# Editing a minibinder against a DUF2007 protein

The target is a DUF2007 domain-containing protein from Pseudomonadota.

Target sequence: MRVVLTSNNLVQLSFLTALLADAGIEAIVLDTHTSIAEGSAGAIPRRLMVESDDFDRACAVLRDAGEL

Starting binder sequence: SAQQAFSELLRITRKLLRELKAAGIPEYALLILIVQQLIDMIEKVKKDPPESPRIIEVFIEAMRNYLAEVQEKAKELKAAHNQ

Backbone model:
């Protein structure tokens, strides 16, 4: 698994996960449990991660959408 | 149209924000912050949308799904507060 983006914006992460899924790329967000309680209050940024084989494709999808 | 979908999303989401604030339920504090982030994200994309209609469709559906999840969580928290 490799990190394609870090963000403390849960809404952005939800959108990006959906965008990657639309492109056939599965993504996970680490530390979601802790962040719901403290996320918007300046908690540690979340990591959006994909399989290493999907990394270049995921970056291209996010870059094309203007999110990278 | 995409602009009509953005405006409808904002209307519903702003209504939810007002309802959450008016309820006086302390457990809504995090949801209020999340709904504010949702409004900010929808406004940002509405002002400068991606060129791809497909990306716009994905965005709109993602925001609708997220809004539905927040509404369900609000129901759960309200029920727990009233018990």
């Amino acid at each position: 698994m490799r990190v394609v983006l870090t963000s403390n914006n849960l809404v952005q992460l939800s959108f990006l996960t959906a965008l990657l899924a639309d492109a056939g790329i599965e993504a996970i967000v680490l530390d979601t449990h802790t962040s719901i309680a403290e996320g918007s209050a300046g908690a540690i940024p979340r990591r959006l991660m994909v399989e290493s084989d999907d990394f270049d494709r995921a970056c291209a999808v996010l870059r094309d959408a203007g999110e990278l | 149209s995409a602009q009509q979908a953005f405006s409808e999303l904002l209307r519903i989401t702003r209504k939810l924000l007002r309802e959450l604030k008016a309820a006086g339920i302390p457990e809504y504090a995090l949801l209020i912050l999340i709904v504010q982030q949702l409004i900010d994200m929808i406004e940002k994309v509405k002002k400068d949308p991606p060129e791809s209609p497909r990306i716009i469709e994905v965005f709109i559906e993602a925001m609708r799904n997220y809004l539905a999840e927040v509404q369900e969580k609000a129901k759960e928290l309200k029920a727990a507060h009233n018990q």

All structures and binding outcomes here are computed predictions, not experimental measurements.

## Round 1

Does the binder edit pair Ile34→Glu/Arg54→Tyr reduce binding to the target?

Result: No, predicted binding roughly holds, and the start remains the running best. Binder position 54, on helix 3, trades a salt bridge with target Asp22 for a hydrogen bond and packing, which may compensate. Position 34, on helix 2, only grazes the target either way.

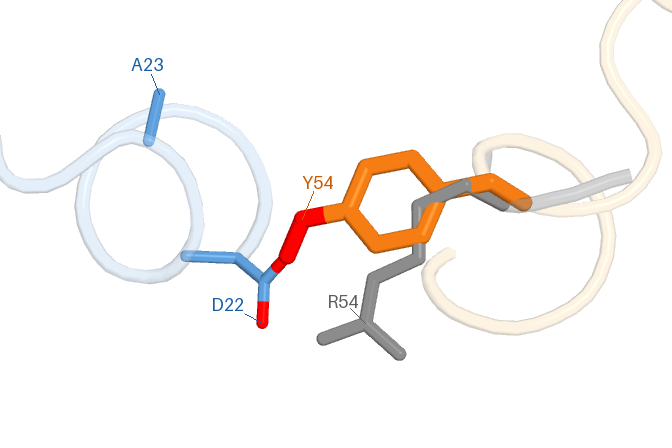
Arg54→Tyr beside target Asp22 and Ala23, with the old side chain grey, the new one orange and target residues blue. Only one of the repeated predictions is pictured each time, with dashes for its possible hydrogen bonds; the text goes by what most predictions agree on, which may be fewer bonds.

## Round 2

Can the Gln37→Ile/Met63→Ile variant out-bind the running best?

Result: No, it is predicted to fall far short. Gln37 on helix 2 skirts target Asn8 to Val11, while Met63 on helix 3 rests against target Val11 and Phe15. Branched isoleucine may fit poorly, but the variant cannot be placed reliably, leaving the cause open.

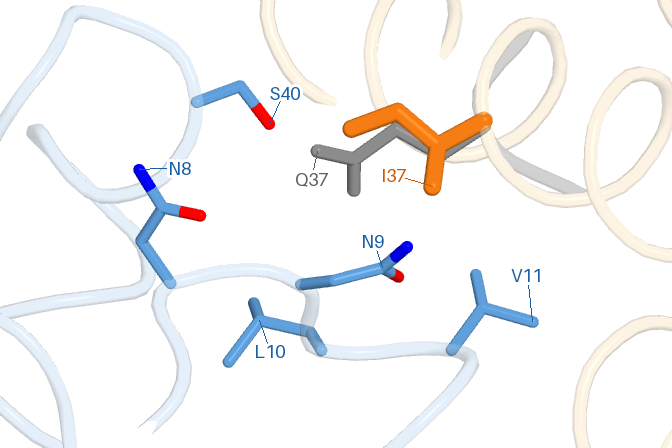
Gln37→Ile overlaid on the earlier pose, near target Asn8 to Val11.

## Round 3

Is complex formation favoured or disfavoured by Gln37→Tyr/Arg54→His?

Result: Strongly disfavoured in the model. No dependable binding arrangement emerges. Short, mostly neutral histidine may fail to replace arginine's bridge to target Asp22, or tyrosine may crowd the region around target Asn9.

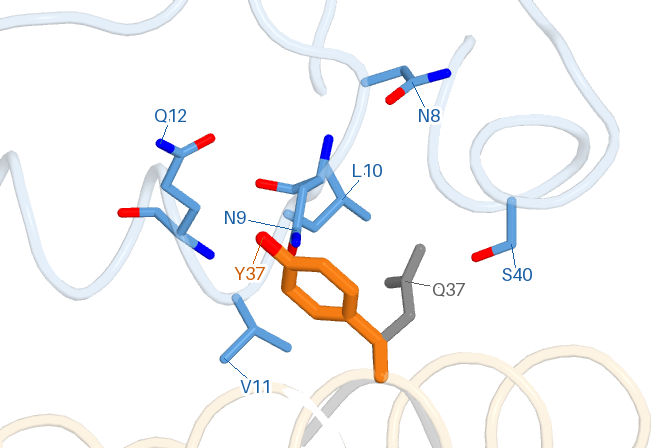
Gln37→Tyr overlaid on the earlier pose, near target Asn8 to Gln12.

## Round 4

How would you characterise the binding outcome of Phe59→Tyr/Tyr66→Val?

Result: Predicted binding is essentially unchanged, so the running best stays. On helix 3, Tyr59 keeps phenylalanine's contact with target Phe15, adding packing with target Leu19 and a hydrogen bond to target Glu67. Val66 largely loses tyrosine's hold on target Val11 and Ser14. The binder shifts, and gains may offset losses.

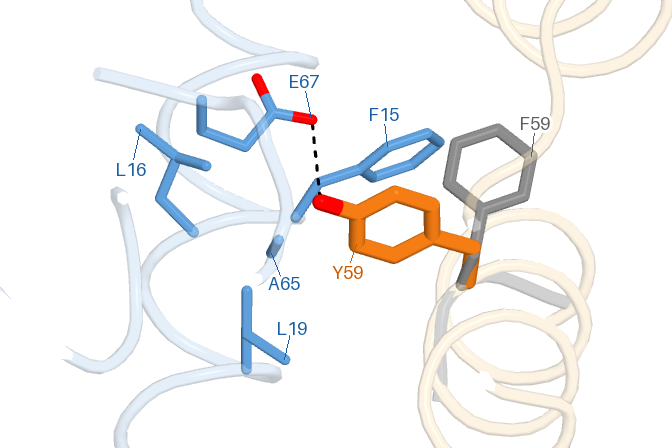
Phe59→Tyr with target Phe15, Leu19 and Glu67.

## Round 5

Does Phe59→Tyr/Ala68→Lys reduce binding to the target?

Result: Yes, predicted binding drops sharply. Binder Ala68 has no lasting target contact, and the variant's placement is uncertain. Tyrosine may suit target Phe15 only alongside Val66, or lysine may act indirectly; the contacts cannot say.

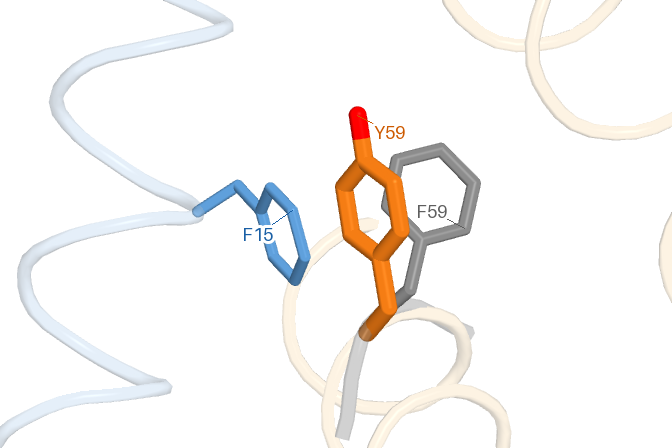
Phe59→Tyr overlaid on the earlier pose, beside target Phe15.

## Round 6

Can the Arg54→Ile/Phe59→Tyr variant out-bind the running best?

Result: No, its modelled binding is much weaker. No convincing complex forms. Isoleucine can offer target Asp22 neither charge nor a hydrogen bond, and tyrosine brings a hydroxyl towards nonpolar target Phe15. Either could contribute.

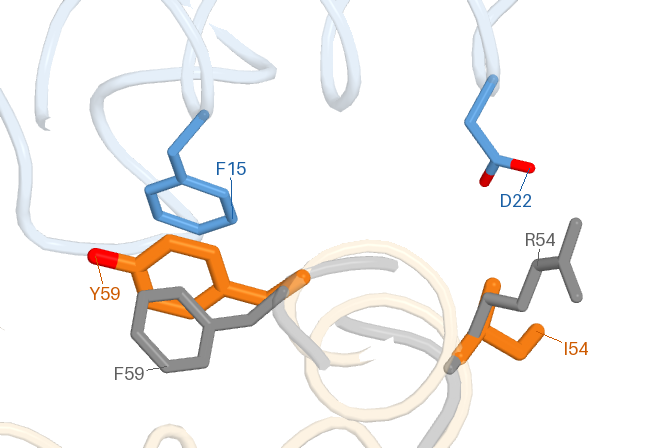
Arg54→Ile/Phe59→Tyr overlaid on the earlier pose, with target Phe15 and Asp22.

## Round 7

Is complex formation favoured or disfavoured by Tyr66→Arg?

Result: Heavily disfavoured, by prediction. The binder's tyrosine lies against target Val11 and Ser14, whereas the arginine variant finds no clear seat. A flexible, charged side chain probably suits the valine's nonpolar surface poorly.

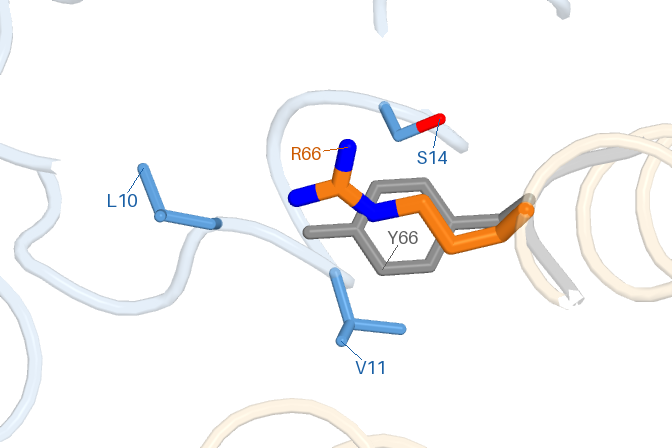
Tyr66→Arg overlaid on the earlier pose, near target Leu10, Val11 and Ser14.

## Round 8

What is the binding outcome of Ala62→Phe?

Result: Predicted binding improves, making this the running best. Ala62 on helix 3 scarcely reaches target Phe15 and Ala18, but phenylalanine presses against target Ser14 and Phe15. The ring plausibly fills spare room and buries nonpolar surface. Neighbouring contacts rearrange: binder Gln37 gains packing with target Val11, while binder Met63 loses it.

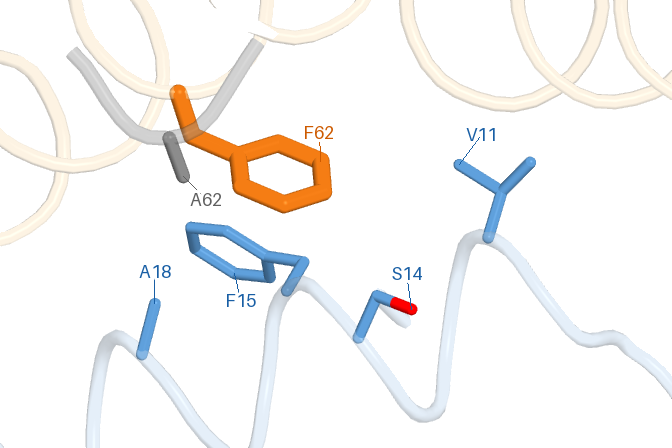
Ala62→Phe among target Val11, Ser14, Phe15 and Ala18.

## Round 9

Does Gln37→Asn/Phe59→Val reduce binding to the target?

Result: Yes, a large reduction is predicted. Both binder side chains shrink, so position 37 may no longer reach target Val11, nor position 59 cover target Phe15. Without a trustworthy structure, this remains inference.

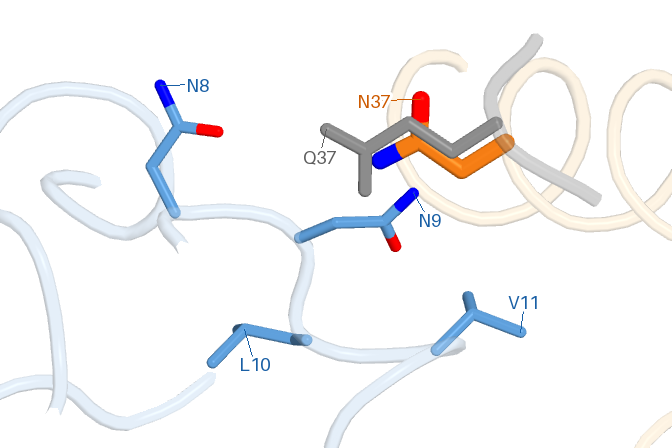
Gln37→Asn near target Asn8 to Val11.

## Round 10

Can the Arg54→Lys/Ile55→His variant out-bind the running best?

Result: No, it falls far short in the model. Lys54 keeps the positive charge yet loses the salt bridge to target Asp22. His55 retains isoleucine's contacts with target Leu19 and Asp64 but not Ala65. This end of helix 3 appears to loosen, despite a new bridge elsewhere between binder Lys44 and target Glu67.

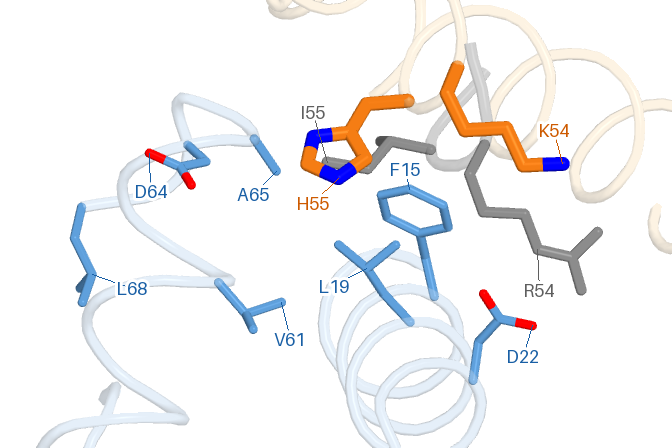
Arg54→Lys/Ile55→His with target Leu19, Asp22, Asp64 and Ala65.

## Round 11

Is complex formation favoured or disfavoured by Pro50→Val/Tyr66→Ile?

Result: Strongly disfavoured, as computed. In the binder's loop, Pro50 only brushes target Asp64, while Val50 settles against target Ala65. However, Ile66 gives up tyrosine's packing with target Val11 and Ile36, and binder Val58 leaves target Leu19 and Asp22. Lost packing, lost proline rigidity or both may be responsible.

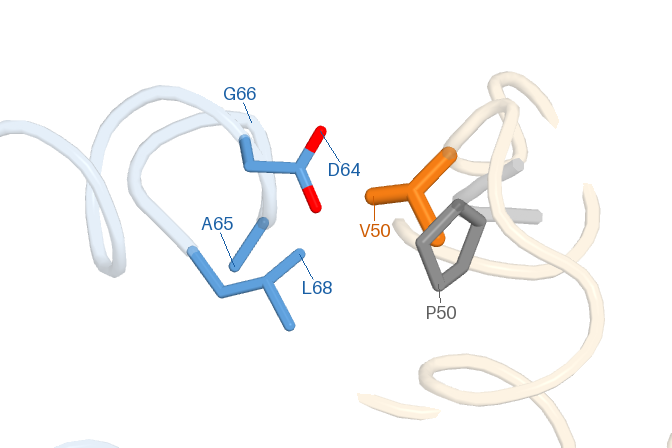
Pro50→Val near target Asp64, Ala65 and Gly66.

## Round 12

How would you characterise the binding outcome of Glu27→Ser/Leu38→Met?

Result: Predicted binding improves greatly, and both helix 2 edits join the running best. Met38 meets target Val11 as leucine does, and position 27 has no stable contact either way. Binder Gln37 gains a hydrogen bond to the backbone of target Leu10, and binder Phe59 reaches target Leu68. Flexible methionine may allow a closer fit, but the contacts neither explain so large a gain nor single out one edit.

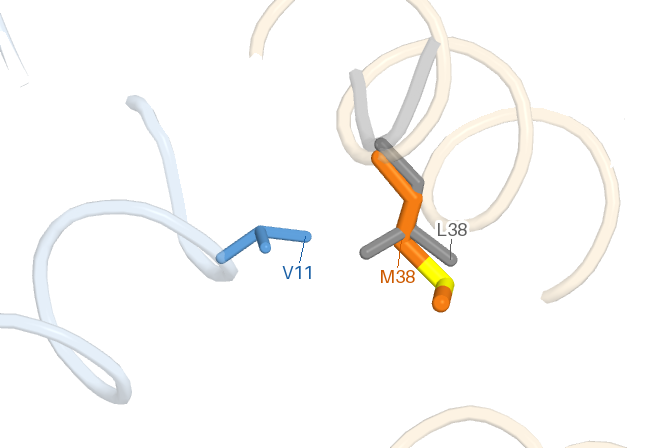
Leu38→Met beside target Val11.

## Round 13

Does Val58→Glu reduce binding to the target?

Result: Yes, modelled binding falls steeply. Val58 on helix 3 sits against target Leu19 and Asp22, and the variant has no well-defined placement. Glutamate would probably bury a charge against the leucine while repelling the aspartate.

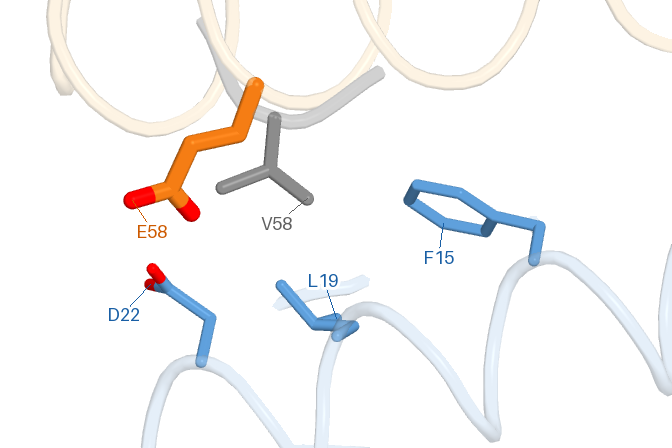
Val58→Glu overlaid on the earlier pose, near target Phe15, Leu19 and Asp22.

## Round 14

Can the Met41→Gln/Phe59→Tyr variant out-bind the running best?

Result: No, it is expected to bind far less well. Met41 on helix 2 spans target Val11, Gln12, Phe15 and Leu68; glutamine keeps only target Gln12. Tyr59 holds target Phe15 but loses target Leu68. Reduced hydrophobic packing is the likely cost, though each edit's share is unknown.

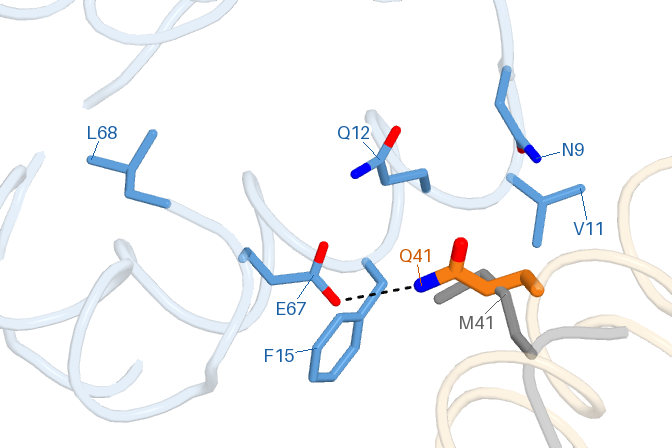
Met41→Gln with target Val11, Gln12, Phe15 and Leu68.

## Round 15

Is complex formation favoured or disfavoured by Gln37→Ser/Val45→Tyr?

Result: Favoured in the model, and both edits carry forward. On helix 2, Val45 touches target Leu68, whereas Tyr45 lies against target Phe15 and hydrogen-bonds to target Glu67 and the backbone of target Ala65. Ser37 stays on target Val11 but gives up contacts with target Asn9 and Leu10. Tyrosine's ring and hydroxyl seem suited to this partly polar patch, although serine may also contribute.

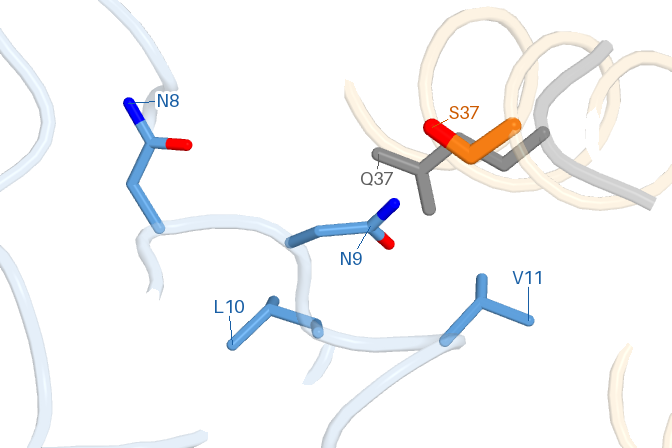
Gln37→Ser near target Asn8 to Val11.

## Round 16

What is the binding outcome of Phe59→Asp?

Result: Predicted binding is severely impaired. The variant yields no reliable complex. Aspartate removes the ring that rests on target Phe15, and its charge is probably costly to shield from water there.

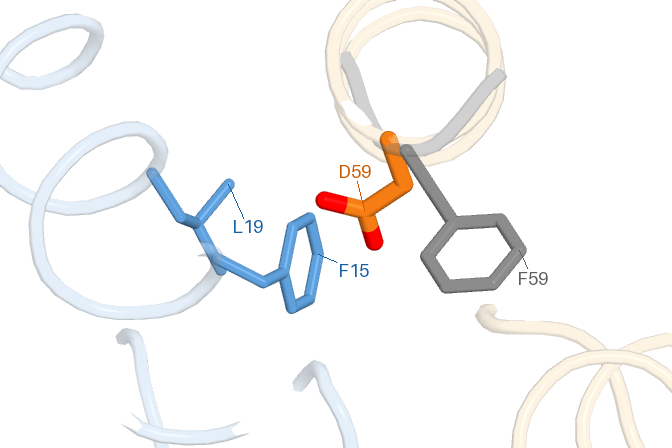
Phe59→Asp overlaid on the earlier pose, near target Phe15 and Leu19.

## Round 17

Does Ile34→Gly/Tyr45→Glu reduce binding to the target?

Result: Yes, computed binding is far weaker. Glu45 loses tyrosine's packing and hydrogen bonds and puts a negative charge near target Glu67. Gly34 abandons isoleucine's contact with target Ile36 and may destabilise helix 2. Both edits could hurt.

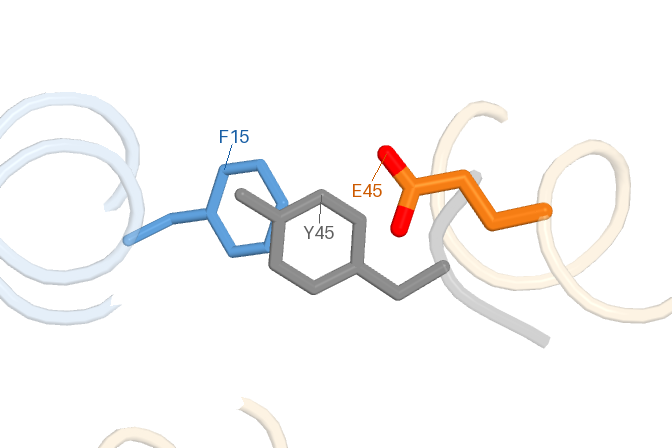
Tyr45→Glu near target Phe15, with the old binder overlaid on the new pose.

## Round 18

Can the Tyr66→Leu/Gln71→Lys variant out-bind the running best?

Result: No, it roughly ties in the prediction and is not kept. Leu66 preserves tyrosine's packing with target Val11, suggesting that this contact needs no aromatic ring. Binder position 71 makes no persistent contact before or after.

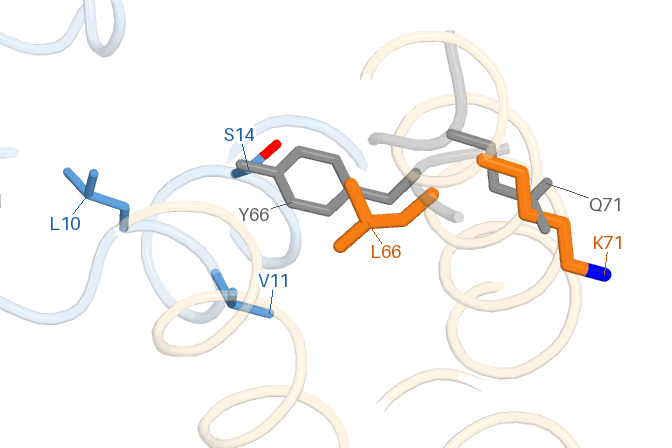
Tyr66→Leu/Gln71→Lys with target Leu10, Val11 and Ser14.

## Round 19

Is complex formation favoured or disfavoured by Ile34→Leu?

Result: Neither; predicted formation is about the same, and the running best stands. Binder position 34 exchanges contact with target Ile36 for target Leu10 and Val11, apparently an even hydrophobic trade.

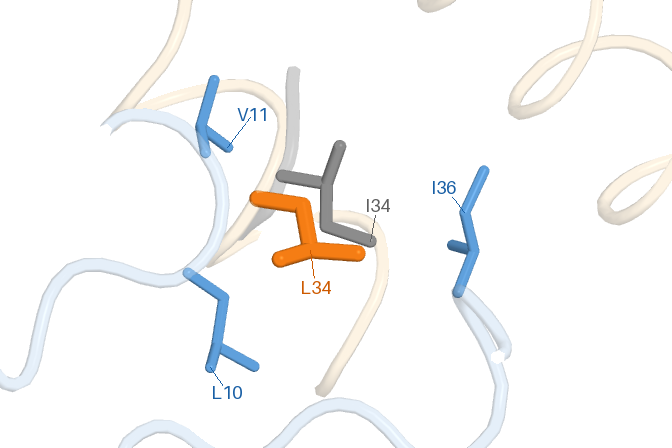
Ile34→Leu with target Leu10, Val11 and Ile36.

## What the target wants

The overall best design comes from round 15 and carries Glu27→Ser/Gln37→Ser/Leu38→Met/Val45→Tyr/Ala62→Phe. It is predicted to bind far better than the start, with a confidently modelled interface.

Final binder sequence: SAQQAFSELLRITRKLLRELKAAGIPSYALLILIVQSMIDMIEKYKKDPPESPRIIEVFIEFMRNYLAEVQEKAKELKAAHNQ

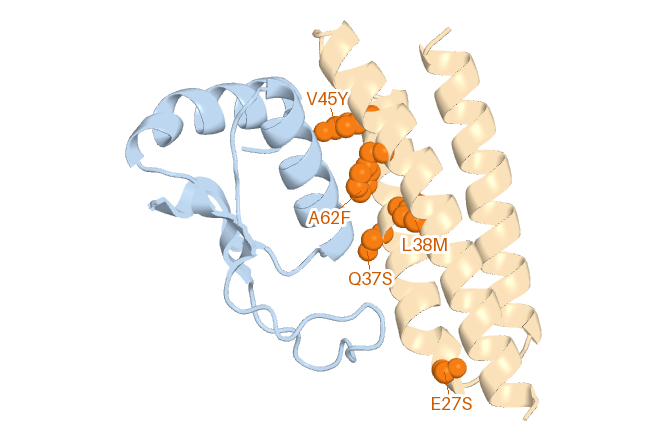
The final complex, with the target pale blue, the binder pale orange and side chains that differ from the start as orange spheres.

The predictions favour hydrophobic cover for target Val11, Phe15 and Leu19, supplied by binder helices 2 and 3. Around target Phe15, they favour binder Met41 and aromatic rings at 45, 59 and 62, with Phe62 the only gain shown by a lone edit. Target Val11 takes binder Ser37, Met38 and either tyrosine or leucine at 66, with isoleucine or leucine nearby at 34. Target Leu19 takes the aliphatic binder residues Ile55 and Val58.

At the acidic edges, the favoured design supplies charged or hydrogen-bonding partners: binder Arg54 for target Asp22, and binder Lys44 and Tyr45 for target Glu67.

The predictions most clearly disfavour charge within the binder's hydrophobic face, as with Glu58, Asp59 and Arg66. Paired edits also suggest, less firmly, avoiding glutamine at 41, an acid at 45, and side chains at 54 that lose hold of target Asp22.